Mutating a helical minibinder against 6-carboxy-5,6,7,8-tetrahydropterin synthase

The target, from a Planctomycetota bacterium: MDTFHERFSNLLDKQYFNFAAAHFLIFADGTREPLHGHNYRAELEIEGEDLDRAGLVADFIQVKPLFKRACDALDHKVLLPTHCAALRVAREGGSVTARWRDERFSFPEADVVLLELENTSSELLARHLCDETLTLLQQALPRLQLRRIAVSLSESPGQSARCERVRLSESDRPHLSTLAVPFTPRTFS

The starting binder, 67 residues long: GFEDLREVLRQAREVMLILSRRGLYEAYLEFRRAAREVLLNPGDPEARRAASEAREDFRREVERVLR

A model of the two together, with the target as the first chain:
């Protein structure tokens, strides 16, 4: 059908959606950049399937604290990826160590955030924030039916990385009967 | 080993986001916590046992939701 469709979204870009964090990338060739930090700025966009009875996608009073919580969890932290094969992370006493080749970092455990990411690029950090915020929204606002959620993350003015999740159309959804298969118990080898 | 655990945890997050249920979210959080302990303490057999149990608990929640 060739018609115009109405969609509503909210953009939340308050300046307190920020965090200061230290990190380093490990590049595709296996080399590591030096540890350094950024003052990150984040923005959240959400699009609902429908408006509520008051004509809102969602109540900003309820959404803002959840996104802020996701950002604040990264603030004043060293970010370490647990899914990076080149980086060996372990707990040693009250510290978290990260080893790359013959080099070693050690931080107090409280100063570290471990992220289930392959790297700590702005793109993957945006994915982390998008997933965490979606999770928080789903738990706090169970009646909210989101069509789309997106996070933009900037290390500096004028450039940003963006991650979005869009609710799949019926034809594109995975077959539900396969969802439990990856978690079938396995014997130790 | 660790690659398998990491991939299963990533898949669990995707399934949790797809199905969006409280019991599944709680099972996912426990699996994530237990998996993190394995990664931080690779020689600890109790951490591995706890992660295996949490993985199975998550599977059972998925099947319950799909029923």
């Amino acid at each position: 059908m060739d018609t115009f469709h109405e969609r509503f979204s909210n953009l939340l870009d308050k300046q307190y959606f920020n965090f200061a964090a230290a990190h380093f990338l490990i590049f595709a060739d296996g080399t590591r950049e030096p540890l350094h930090g950024h003052n990150y700025r984040a923005e959240l966009e959400i699009e609902g399937e429908d408006l509520d009875r008051a004509g809102l996608v969602a109540d900003f009073i309820q959404v803002k604290p959840l996104f802020k919580r996701a950002c604040d969890a990264l603030d004043h932290k060293v970010l370490l990826p647990t899914h990076c094969a080149a980086l060996r992370v372990a707990r040693e006493g009250g510290s978290v160590t990260a080893r790359w080749r013959d080099e070693r970092f050690s931080f107090p455990e409280a100063d570290v955030v471990l992220l289930e990411l392959e790297n700590t690029s702005s793109e993957l950090l945006a994915r982390h924030l998008c997933d965490e915020t979606l999770t928080l929204l789903q738990q706090a606002l169970p009646r909210l039916q989101l069509r789309r959620i997106a996070v933009s993350l900037s290390e500096s003015p004028g450039q940003s990385a963006r991650c979005e999740r869009v609710r799949l159309s019926e034809s594109d959804r995975p077959h539900l009967s396969t969802l439990a298969v990856p978690f079938t118990p396995r014997t130790f080898s | 080993g660790f690659e398998d655990l990491r991939e299963v945890l990533r898949q669990a997050r995707e399934v949790m986001l797809i199905l969006s249920r409280r019991g599944l979210y709680e099972a996912y959080l426990e699996f994530r916590r237990a998996a993190r302990e394995v990664l931080l303490n690779p020689g600890d057999p109790e951490a591995r046992r706890a992660a295996s149990e949490a993985r199975e608990d998550f599977r059972r929640e998925v099947e319950r939701v799909l029923r």

The binder's three helices cover a site with three parts. At one end, binder helix 2 lies against target Ala90, Arg91 and Leu114, close to the loops bearing Thr82, His83 and Glu116. In the middle, binder helices 1 and 2 meet a target helix that presents Asp131, Glu132, Thr135, Gln138 and Gln139. At the other end, binder helices 1 and 3 pack around the hydrophobic target residues Leu179 and Phe183. All structures and binding changes here come from a prediction model and its scoring of each interface, so nothing is measured.

The first variant carries L40Y. Binder Leu40, at the end of helix 2, rests against target Ala90, Arg91 and Leu114, and its backbone hydrogen bonds to that of Arg91. The variant is far inferior to the starting design by the score. The model cannot place it reliably, so there are no new contacts to read, but a rigid ring with a hydroxyl may be too much for the space leucine fills.

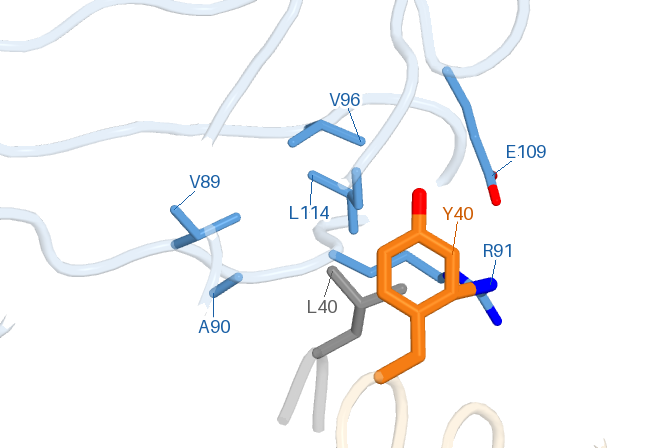
L40Y near target Ala90, Arg91 and Leu114, with the old side chain in gray, the new one in orange and target residues in blue. The close-ups each come from a single predicted structure, whose polar contacts are dashed; some don't hold up in repeat predictions, and the text doesn't count them.

Next come R6F and E37P together. Binder Arg6 in helix 1 hydrogen bonds with target Thr82 and His83, while binder Glu37 in helix 2 forms a salt bridge with target Arg91. The calculation strongly disfavors the pair and gives no dependable pose. Both polar side chains are gone, and proline tends to disrupt a helix, but the blame cannot be assigned to either mutation.

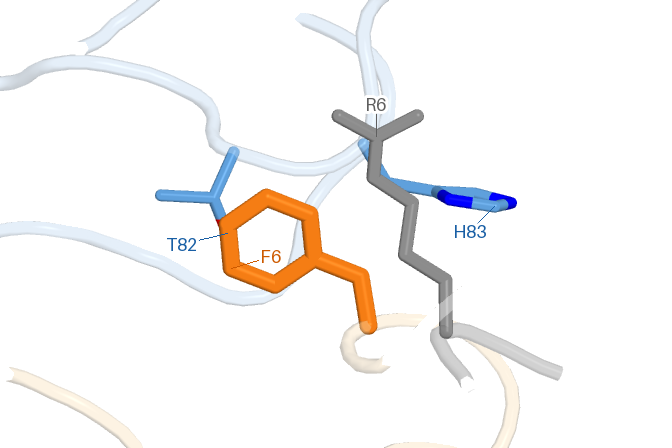
R6F beside target Thr82 and His83.

L39F and L40E change neighbors in helix 2, where binder Leu39 touches target Thr82 and Leu40 sits against target Ala90, Arg91 and Leu114. By the model, this variant is much less likely to bind. Its placement is uncertain. Burying a carboxylate where leucine packed is a plausible cost, although the larger phenylalanine could contribute too.

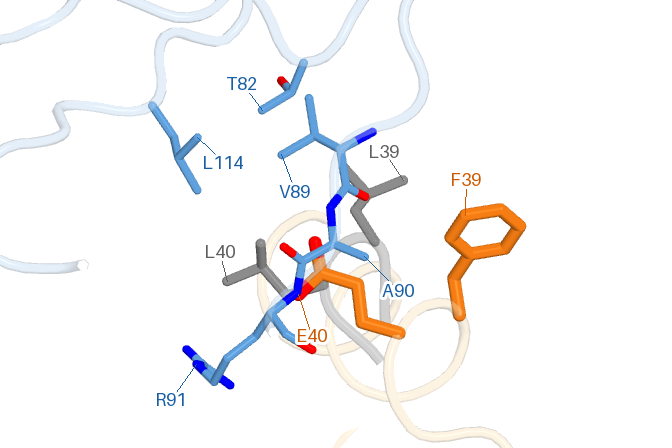
L39F and L40E laid onto the earlier design's pose, with target Thr82, Ala90, Arg91 and Leu114.

M16R replaces a helix 1 methionine that lies on target Thr135. It scores as far inferior, with no trustworthy complex. Arginine may be hard to accommodate because it brings a charge into a packed position, in the vicinity of the likewise positive target Arg165.

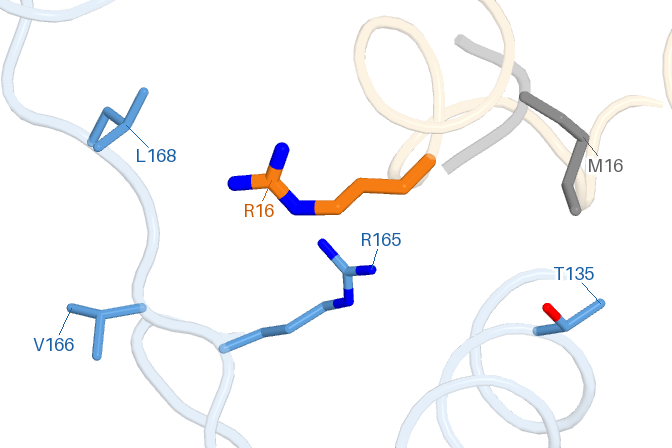
M16R laid onto the earlier design's pose, near target Thr135 and Arg165.

E26N alters a helix 2 glutamate that has no consistent contact with the target. The score is essentially unchanged, and the starting design remains the running best. Asn26 finds no steady partner either. A close approach of like charges between binder Glu14 and target Asp131 disappears, without evident benefit.

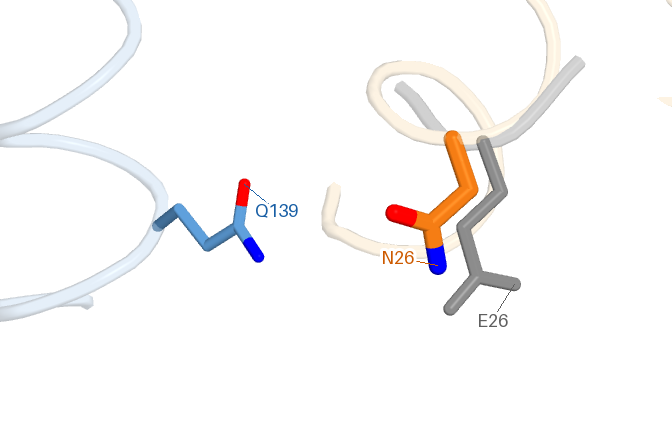
E26N with target Gln139.

R36F swaps a helix 2 arginine that forms a salt bridge with target Glu116, touches target Leu114 and hydrogen bonds to its backbone. The calculation favors this variant, and it becomes the running best. Phe36 packs against target Thr82, Leu114 and Glu116. Elsewhere, the backbone of binder Arg10 gains a hydrogen bond to target Glu116, binder Ser20 gains one to target Gln138, and binder Ile18 reaches target Pro174, while binder Arg32 stops packing against Glu116. The ring probably covers this surface well enough to outweigh the lost polar contacts, which have to compete with water.

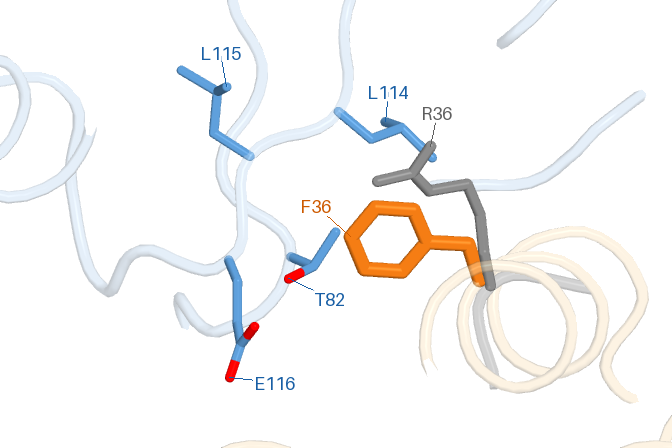
R36F among target Thr82, Leu114 and Glu116.

With Phe36 in place, Y28R changes a helix 2 tyrosine that hydrogen bonds to target Glu116. The variant is much less likely to bind, by the model, which finds no convincing pose. Arginine could in principle pair with glutamate, so the result suggests that the tyrosine's shape or its packing within the binder matters more than complementary charge.

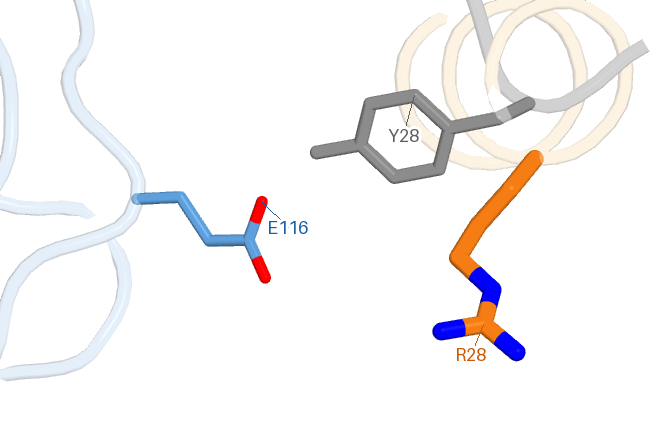
Y28R laid onto the earlier design's pose, beside target Glu116.

V15M lengthens a helix 1 side chain that contacts target Leu179. It is inferior to the running best by the score. Met15 keeps that contact and adds target Pro182, so the contacts alone do not explain the loss. A compact valine may simply fit at less cost than a flexible methionine.

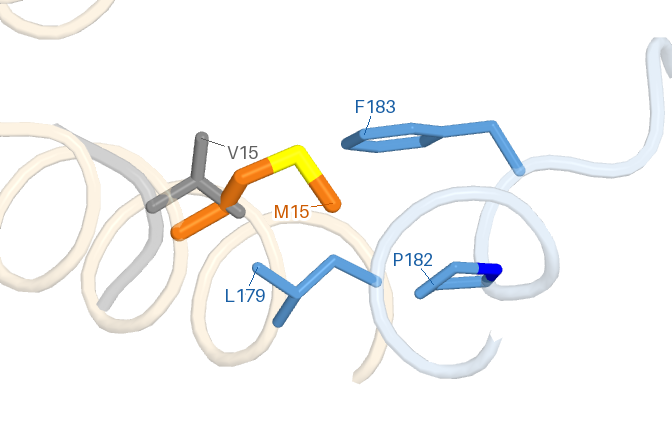
V15M with target Leu179, Pro182 and Phe183.

L40M returns to binder Leu40, which now touches target Val96 as well as Ala90, Arg91 and Leu114. The calculation disfavors it. Met40 preserves all of these and the backbone hydrogen bond, and it also reaches target Val89. The pocket appears to accept another aliphatic chain while preferring leucine's branched shape.

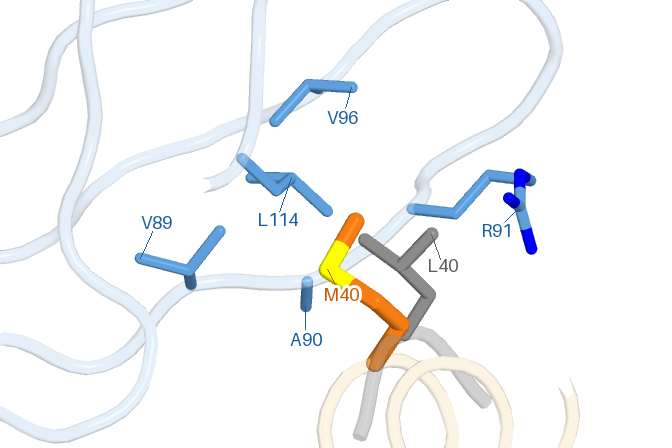
L40M among target Val89, Ala90, Arg91, Val96 and Leu114.

L17H puts a polar ring in helix 1, where binder Leu17 leans on target Asp131 and Leu134. The model rates it less likely to bind. His17 retains both contacts, hydrogen bonds to Asp131 and touches target Arg165. Other contacts shift: binder Phe31 and Ala51 meet target Phe188, binder Tyr25 moves from target Gln139 to Gln138, and binder Ser20 loses its hydrogen bond to Gln138. The new bond may not repay the cost of partly burying histidine.

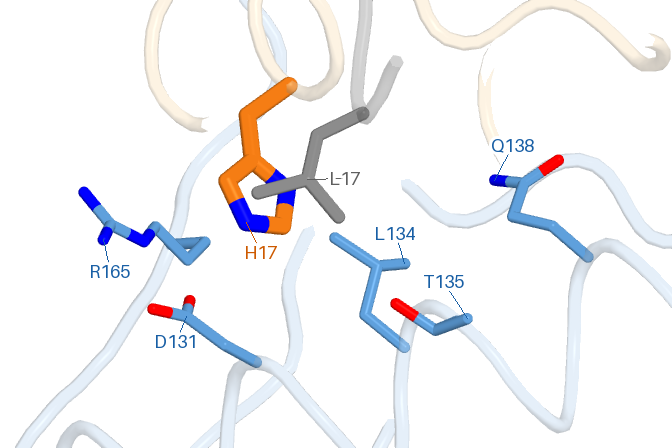
L17H near target Asp131, Leu134 and Arg165.

L40F offers an aromatic ring without a hydroxyl to the target pocket of Ala90, Arg91, Val96 and Leu114 that holds binder Leu40. It is far inferior by the score, and the model cannot settle on a pose. Taken with L40Y, this points to the size and shape of the ring as the likely problem.

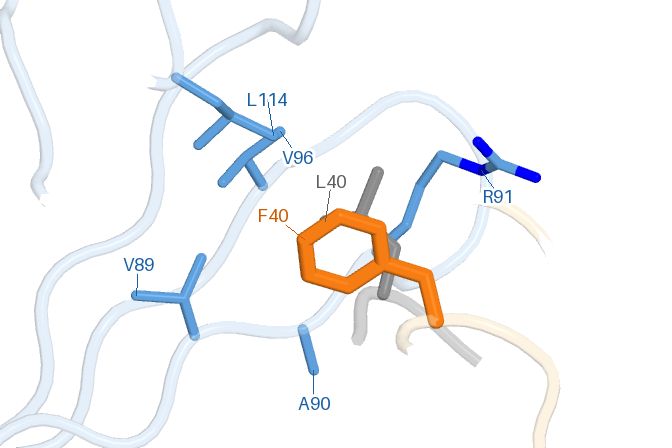
L40F with target Ala90, Arg91, Val96 and Leu114.

R32L replaces the helix 2 arginine that forms a salt bridge with target Glu132. The calculation strongly disfavors it, leaving no reliable complex to inspect. That charge pair probably helps position helix 2, and leucine has little to offer a carboxylate.

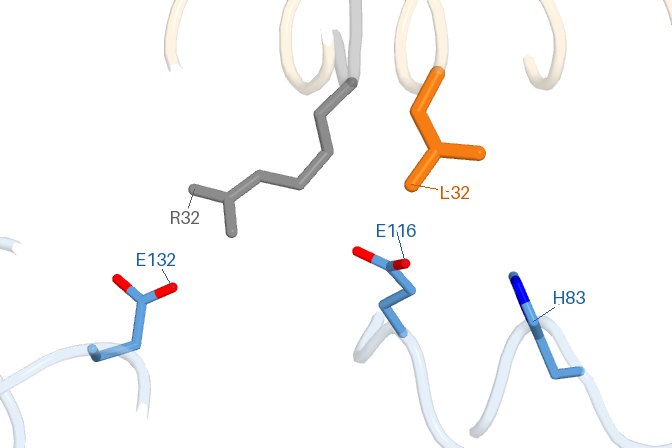
R32L laid onto the earlier design's pose, with target His83, Glu116 and Glu132.

F36I is then combined with L40F. Binder Phe36 covers target Thr82, Leu114 and Glu116, and binder Leu40 occupies the adjoining pocket one helical turn away. By the model, the pair is much less likely to bind, and its pose is unresolved. L40F does comparable damage alone, so a smaller residue at 36 does not rescue it, and the effect of isoleucine itself remains unknown.

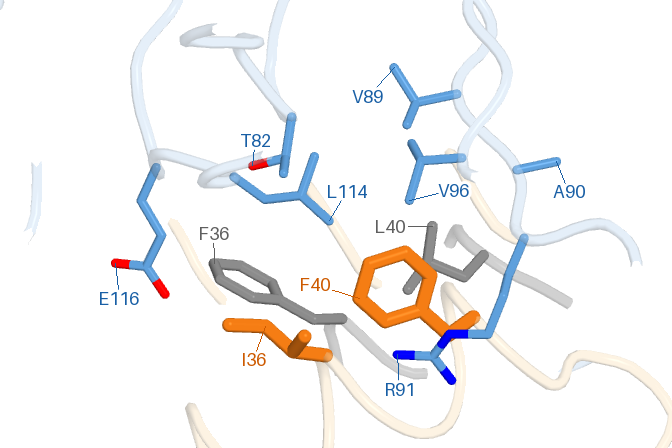
F36I and L40F near target Thr82, Arg91, Val96, Leu114 and Glu116.

S20G and Y25T shrink two side chains. Binder Ser20, in the loop after helix 1, touches and hydrogen bonds to target Gln138, while binder Tyr25 in helix 2 lies against target Thr135 and Gln139. This variant is superior by the score, and both mutations join R36F in the running best. Gly20 only grazes Gln138, and Thr25 keeps just the Gln139 contact, so added contacts cannot account for the gain. Glycine may ease the turn, or threonine may relieve crowding against the target helix, but neither mutation is tested alone.

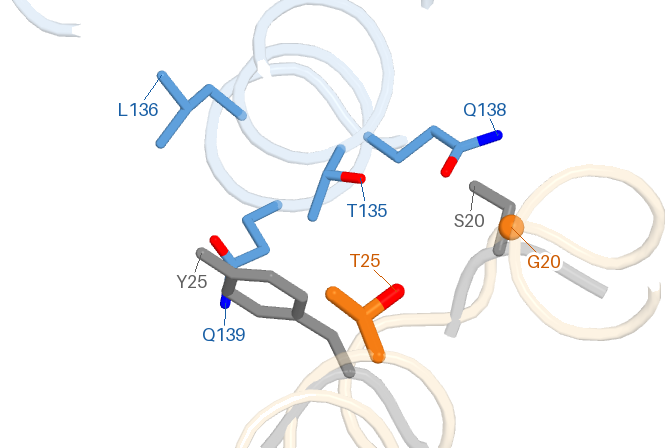
S20G and Y25T beside target Thr135, Gln138 and Gln139.

S52D changes a helix 3 serine that only brushes target Phe188. The calculation favors it, and it is carried forward. Asp52 has no steady contact with the target. Elsewhere, binder Phe2 now packs against target Thr82 and His83, binder Leu39 reaches target Val89, and binder Leu5 loses target Phe188. The benefit seems indirect, perhaps a small change in how the binder sits.

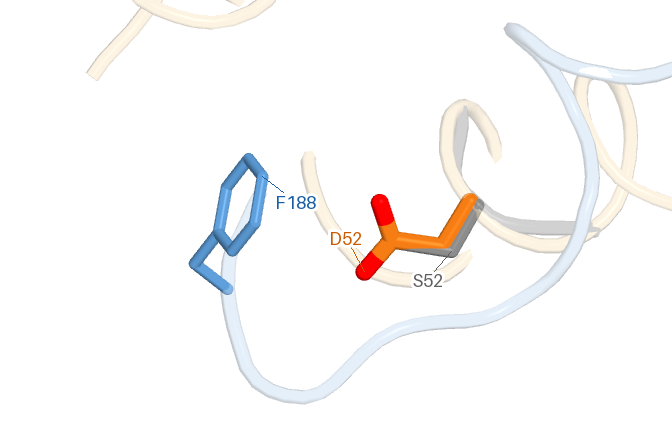
S52D with target Phe188.

E26N is tried on this background, where binder Glu26 makes marginal contact with target Gln139. It comes out about level by the score and is not kept. Asn26 hydrogen bonds to Gln139, the backbone of binder Ile18 bonds to target Arg167, and binder Leu29 touches target Thr135. An exposed hydrogen bond may be worth little more than the bond to water it replaces.

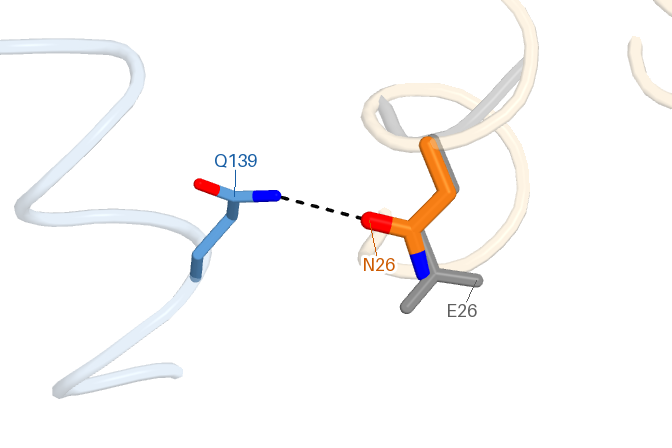
E26N beside target Gln139.

The best design overall carries S20G, Y25T, R36F and S52D. It is far superior to the start by the score, and its interface is predicted with confidence.

Its sequence: GFEDLREVLRQAREVMLILGRRGLTEAYLEFRRAAFEVLLNPGDPEARRAADEAREDFRREVERVLR

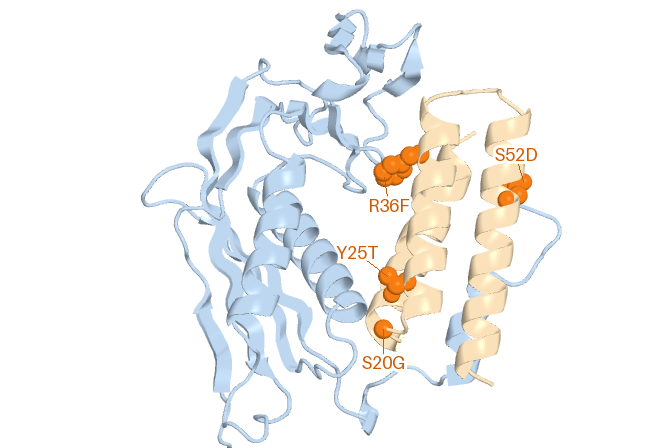
The final complex, with the target in pale blue, the binder in pale orange and the side chains that differ from the start as orange spheres.

The predictions favor a binder whose helix 2 presents closely fitted hydrophobic side chains around target Leu114: phenylalanine at 36 and leucine at 40, with the backbone of 40 bonded to target Arg91. They also favor keeping binder Tyr28 against target Glu116 and binder Arg32 against target Glu132. On helix 1, they prefer compact Val15 on target Leu179 and nonpolar Met16 and Leu17 along the central target helix. Binder Val8, Ala12, Phe58, Val62 and Leu66 complete the modelled packing around target Leu179 and Phe183, though no variant tests them. Small residues at binder positions 20 and 25 are favored as a pair, as is aspartate at 52, while glutamate and asparagine serve about equally at 26.

The calculation argues against aromatic rings or methionine at binder position 40, arginine at 16 or 28, leucine at 32, histidine at 17 and methionine at 15, as well as the pairs R6F with E37P and L39F with L40E. Extra contacts alone are a poor guide to predicted binding on this target, where the shape and polarity of each side chain appear to matter more.